Engineer: The site on this clostridial DUF739 family protein is a hydrophobic patch, mostly helical, with acidic residues at its edges. How does a nanobody cover the one while accommodating the other?

The target: MDYIFDYSKLKGRTKEQGWTQEAIAERIGISSSAYSTKINNIYEFTQNEIIAIIDCLDIPINEIPAYFFTEKVQKTKQKERTMMNERN

The starting nanobody: QVQLQESGGGLVQAGGSLRLSCAASGGISGILLMGWFRQAPGKEREFVAASIWGIPRTYYADSVRGRFTISRDNAKNTVYLEMNSLKPEDTAVYYCAALVLSSSPKGREGLYWFWGQGTQVTVSS

The predicted pose of the binder on its target:
Amino acid sequence: MDYIFDYSKLKGRTKEQGWTQEAIAERIGISSSAYSTKINNIYEFTQNEIIAIIDCLDIPINEIPAYFFTEKVQKTKQKERTMMNERN
Amino acid sequence: QVQLQESGGGLVQAGGSLRLSCAASGGISGILLMGWFRQAPGKEREFVAASIWGIPRTYYADSVRGRFTISRDNAKNTVYLEMNSLKPEDTAVYYCAALVLSSSPKGREGLYWFWGQGTQVTVSS
Repeated sequence: MDYIFDYSKLKGRTKEQGWTQEAIAERIGISSSAYSTKINNIYEFTQNEIIAIIDCLDIPINEIPAYFFTEKVQKTKQKERTMMNERN
Repeated sequence: QVQLQESGGGLVQAGGSLRLSCAASGGISGILLMGWFRQAPGKEREFVAASIWGIPRTYYADSVRGRFTISRDNAKNTVYLEMNSLKPEDTAVYYCAALVLSSSPKGREGLYWFWGQGTQVTVSS
């Protein structure tokens, strides 16, 4: 099973805060094409990219995992429950 | 995996001050933030303060803003919580927490919370 993340919350917050995808890519120090590959699940965001996005979008602490690790519900009927705190 | 060790709790009178410390060790690569939560008897654990790793960004719960200050010593992988103007309602077990980008036992990359053992803070009137 492929793990494909739903970046709808990230895209929504980006737009809510007045950023284009090109502008947020520039702000976090990567190309627009690199950013596109991340949000389209070709490559994963790095730790430093996640930190930069959290900072620039002022993401609430308790919502950070949901912005980056919400699985899409595409191949099964199960609701997405991943990235909830599985260890605690 | 990351391990978190708290210290600095105790008994203090209202209006007093305490400083909590939390040292991270073990699997510290991947830490995105470190901070503090607290839990009073019969209540749910609640967020207090957090420091983002590697940048000067901090978060505070409204109930502690202006009274508590979070800081860090990157060389020691340690965060501190300076608690001033303490009130009886600040009485709780304070837990150090880290949000870490790591693999789960199932091999999935994700963001996971890790917790210390807790330290008791008691503020008497």

Analyst: All structures and binding effects here come from prediction, not laboratory measurement. Numbering is sequential along each chain, without an antibody scheme. Mutations are always in the binder, and each design is compared with the reference, the best so far.

Engineer: What about S104->A/F114->G, at CDR3 positions with no steady target contact?

Analyst: The pair is predicted to be harmful, and no reliable pose emerges. Contacts don't explain why.

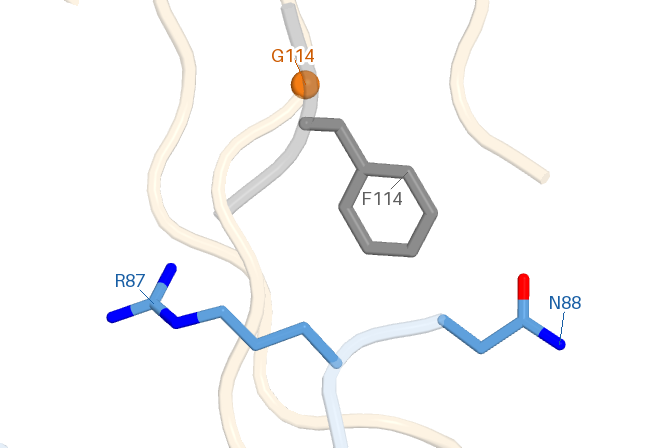
F114->G near target R87 and N88, with the old side chain gray, the new one orange and the target blue. The close-ups each come from a single predicted structure, whose polar contacts are dashed; a bond that most other predictions lack is treated as absent in the text.

Engineer: And Y59->L/L101->R? Y59 rests on target I61, and L101 on target Q47 and F69.

Analyst: This is predicted to be very harmful, leaving the pose uncertain. Losing an aromatic ring and placing charge on a hydrophobic surface could both contribute.

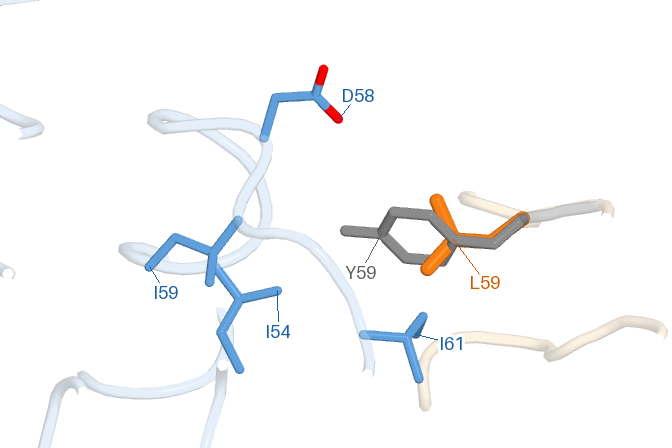
Y59->L overlaid on the earlier pose, near target I54, D58, I59 and I61.

Engineer: In G30->H/L33->M, G30 grazes target Q47, while L33 brushes target I61 and I64.

Analyst: These CDR1 mutations are predicted to be very harmful, with no dependable pose. The loop may need glycine's small size or backbone freedom.

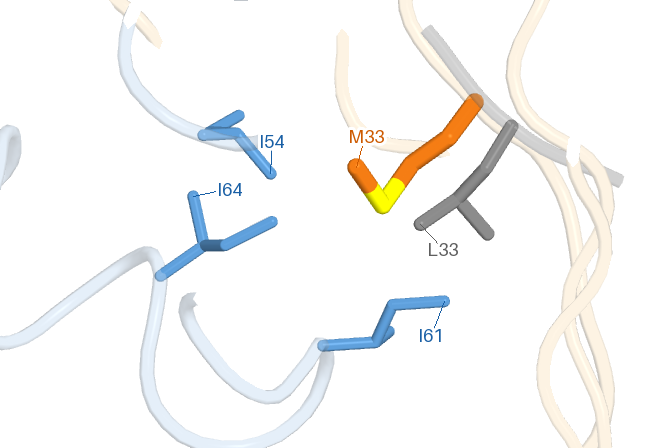
L33->M near target I54, I61 and I64.

Engineer: L101->V/Y112->L shortens the leucine on target Q47 and F69 and replaces a tyrosine without lasting contact.

Analyst: It is predicted to be harmful. The pose is unresolved, but valine may not reach far enough.

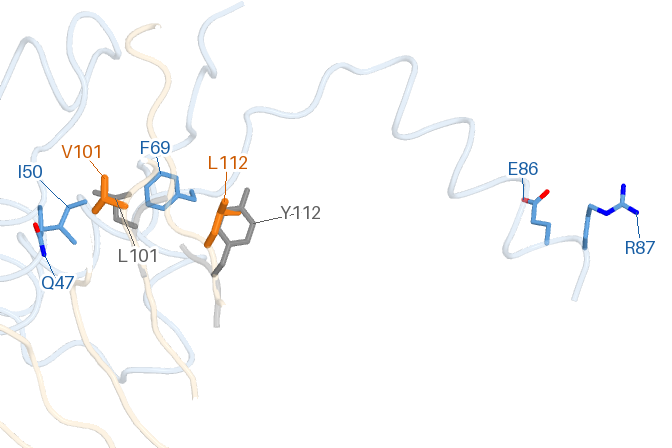
L101->V/Y112->L with target Q47, I50, F69, E86 and R87.

Engineer: R57->K/L101->S changes that leucine again, plus the arginine forming salt bridges with target D55 and D58.

Analyst: Together they are predicted to be harmful, and the placement becomes unclear. Lysine may span two carboxylates less well, and serine offers little hydrophobic surface.

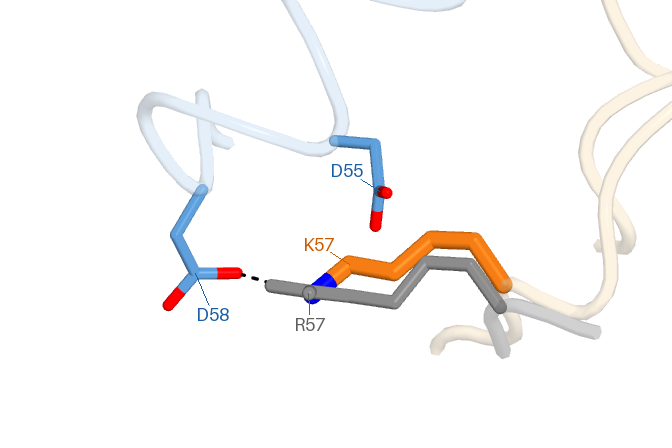
R57->K beside target D55 and D58.

Engineer: What of P105->Y/E109->P? P105 has no steady partner, and E109 lies near target E44.

Analyst: This design is predicted to be very helpful and becomes the reference. P109 lies against target Y3, and binder L32 gains target I50, while Y105 makes no lasting contact. Proline probably relieves repulsion between the glutamates and presents a nonpolar ring to the tyrosine, though the mutations are not separated.

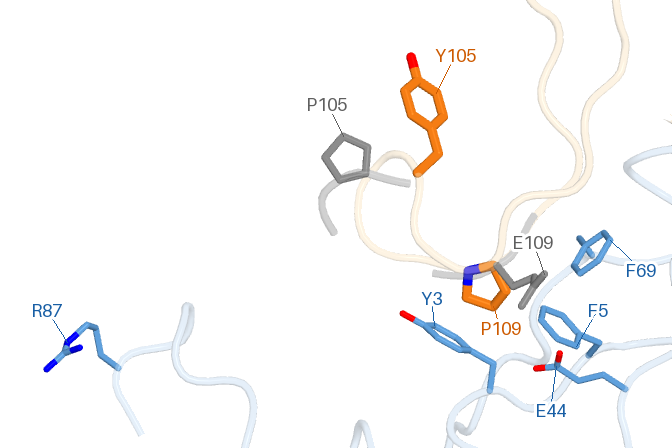
P105->Y/E109->P with target Y3, F5, E44, F69 and R87.

Engineer: S103->V/Y105->P restores proline 105. Neither old residue holds the target.

Analyst: The swap is predicted to be harmless, with no real gain, so the reference stays. Neither new residue engages the target. That Y105 can go suggests P109 supplied the earlier benefit.

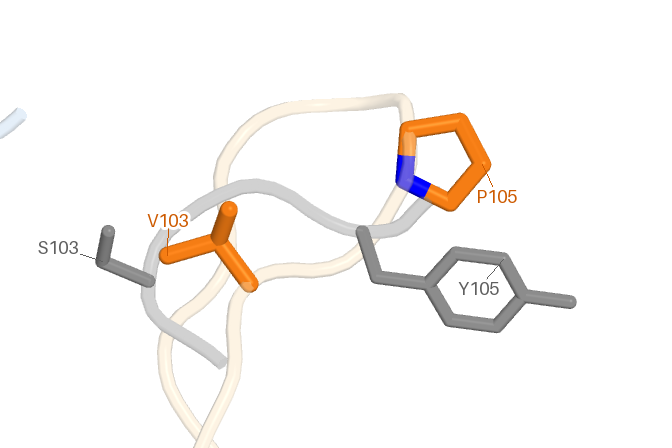
S103->V/Y105->P, with the old binder overlaid on the new pose.

Engineer: And G30->S/L101->I? G30 skims target Q47, and L101 now meets target Q47, I50 and F69.

Analyst: Modest as they look, they are predicted to be very harmful. S30 still skims Q47, but I101 loses I50 and F69. Branching closer to the backbone may spoil the fit, although losing glycine could also matter.

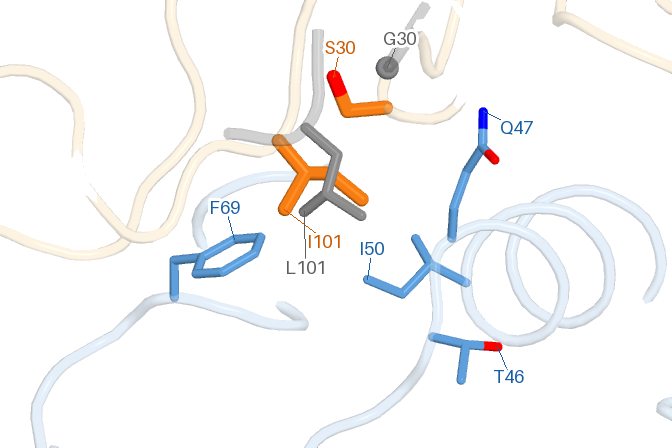
G30->S/L101->I with target T46, Q47, I50 and F69.

Engineer: In I28->T/I52->V, I28 has no steady contact and I52 only brushes target I51.

Analyst: The combination is predicted to be helpful, making it the new reference. V52 settles against I51, while T28 stays uninvolved. The smaller valine may let CDR2 sit closer to the helix, but its share isn't isolated.

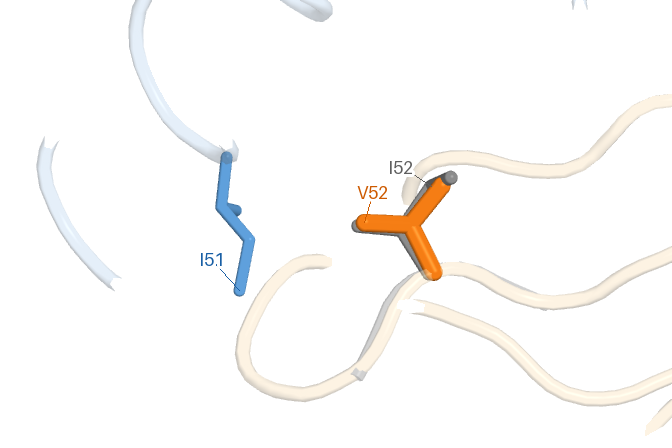
I52->V beside target I51.

Engineer: Consider L32->N/Y59->F. L32 covers target Q47 and I50; Y59 touches target I61 and hydrogen-bonds to the backbone of target I59.

Analyst: That is predicted to be very harmful, and no trustworthy pose remains. Phenylalanine lacks the bonding hydroxyl and asparagine is a polar substitute for leucine, so either could be responsible.

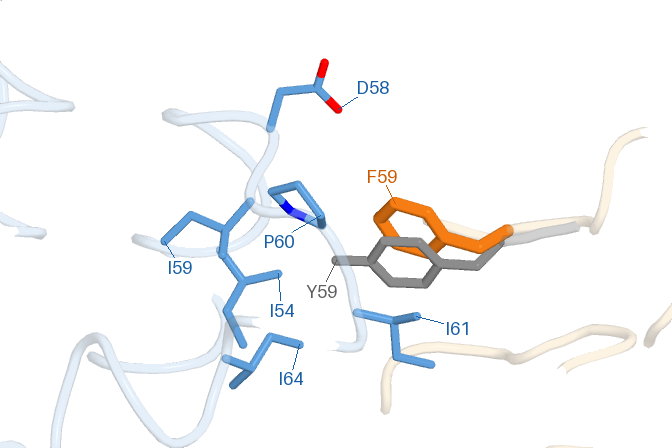
Y59->F overlaid on the earlier pose, near target I54, I59, P60 and I61.

Engineer: What about L101->H/L111->E? L101 meets target Q47, I50 and F69, and L111 meets target I64, P65 and F69.

Analyst: Replacing both is predicted to be harmful. The pose shifts: H101 keeps only F69, and E111 loses steady contact. Binder Y59 picks up target D55, but binder L32 and I55 lose hydrophobic contacts. Burying glutamate in this patch is probably too costly.

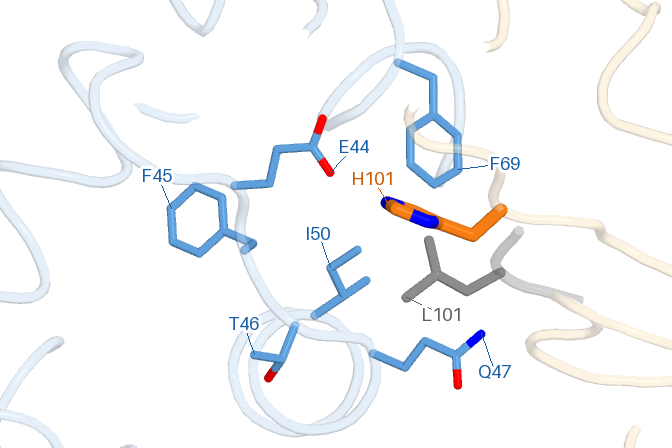
L101->H with target Q47, I50 and F69.

Engineer: Y59->D/G110->F replaces the tyrosine on target I59 and I61, and a glycine grazing target F69.

Analyst: The result is predicted to be very harmful. In a shifted pose, F110 reaches target Y3 and D59 still touches I61, but without the backbone hydrogen bond. Binder R57 loses its salt bridge to target D55. Added bulk, or added acid near an acidic edge, may displace the binder.

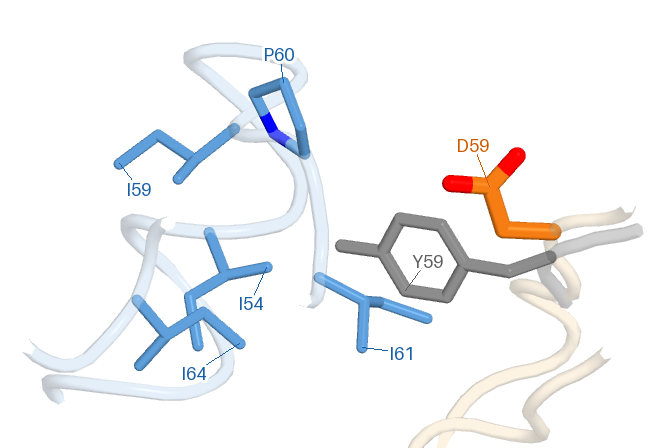
Y59->D with target I54, I59, P60, I61 and I64.

Engineer: And R108->N/P109->A? R108 lies against target Y3 and forms a salt bridge with target E71; P109 touches target Y3 and F5.

Analyst: This pairing is predicted to be very harmful. N108 keeps Y3 but loses E71, and A109 only grazes target E44 and F69. Binder G107 also loses its backbone hydrogen bond to Y3. Charge pairing and proline's rigid ring probably help anchor this loop.

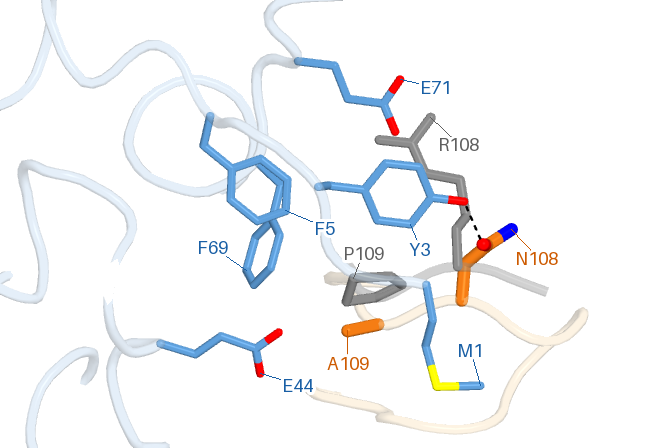
R108->N/P109->A with target Y3, F5, E44, F69 and E71.

Engineer: V52->N/I55->M alters two CDR2 residues on target I51, with I55 also touching target D55.

Analyst: They are predicted to be very harmful. M55 keeps both partners, but N52 hardly reaches I51, and binder Y59 loses its backbone hydrogen bond. An amide likely suits this nonpolar spot poorly.

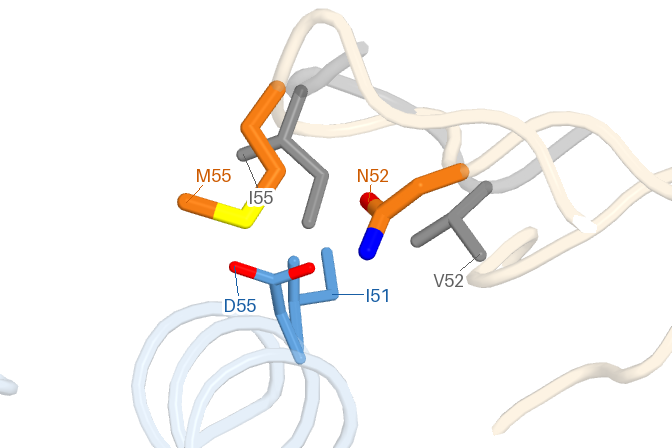
V52->N/I55->M beside target I51 and D55.

Engineer: In S29->E/L32->S, S29 has no steady partner, while L32 covers target Q47 and I50.

Analyst: This one is predicted to be very harmful, with no settled pose. As with asparagine, a polar residue at 32 may give up needed hydrophobic contact, though E29 could contribute.

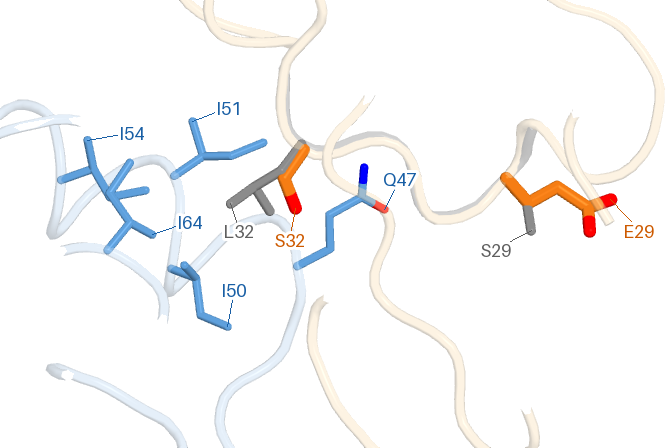
S29->E/L32->S overlaid on the earlier pose, near target Q47, I50 and I51.

Engineer: What about S103->V/Y105->P again, now alongside T28 and V52? Neither old residue has a steady contact.

Analyst: Here it is predicted to be helpful and is carried forward. Neither new residue holds the target, but binder R108 gains a hydrogen bond to the backbone of target F69, while binder G107 loses its bond to target Y3. The loop may adjust indirectly; contacts don't explain why this background responds differently.

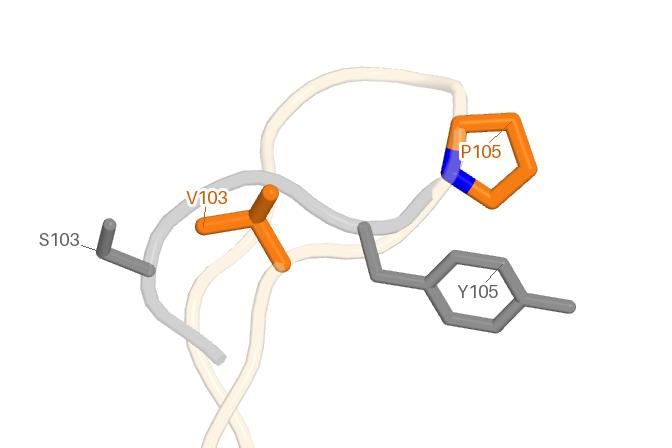
S103->V/Y105->P, with the old binder overlaid on the new pose.

Engineer: Which design is best overall?

Analyst: That last one, carrying I28->T/I52->V/S103->V/E109->P. It is predicted to be far better than the start, with a confidently modelled interface.

Its sequence: QVQLQESGGGLVQAGGSLRLSCAASGGTSGILLMGWFRQAPGKEREFVAASVWGIPRTYYADSVRGRFTISRDNAKNTVYLEMNSLKPEDTAVYYCAALVLSVSPKGRPGLYWFWGQGTQVTVSS

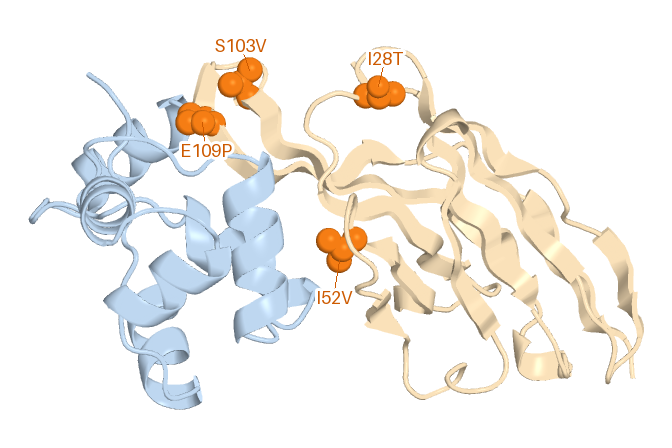
The final complex, with the target pale blue, the binder pale orange and side chains differing from the start as orange spheres.

Engineer: So what does this target want?

Analyst: The predictions favor a hydrophobic centre: binder leucines 32, 101 and 111 over target I50, I64, P65 and F69, V52 and I55 against target I51, and binder F47 and W113 around target I61. At the edges, they favor binder R57 for target D55 and D58, R108 for target E71, Y59 for the target I59 backbone, and P109 against target Y3 and F5.

They disfavor acid near target E44, polar replacements in the centre, reshaping binder L101, and enlarging binder G30 or G110. Because the mutations come in pairs, these single-position preferences remain inferences.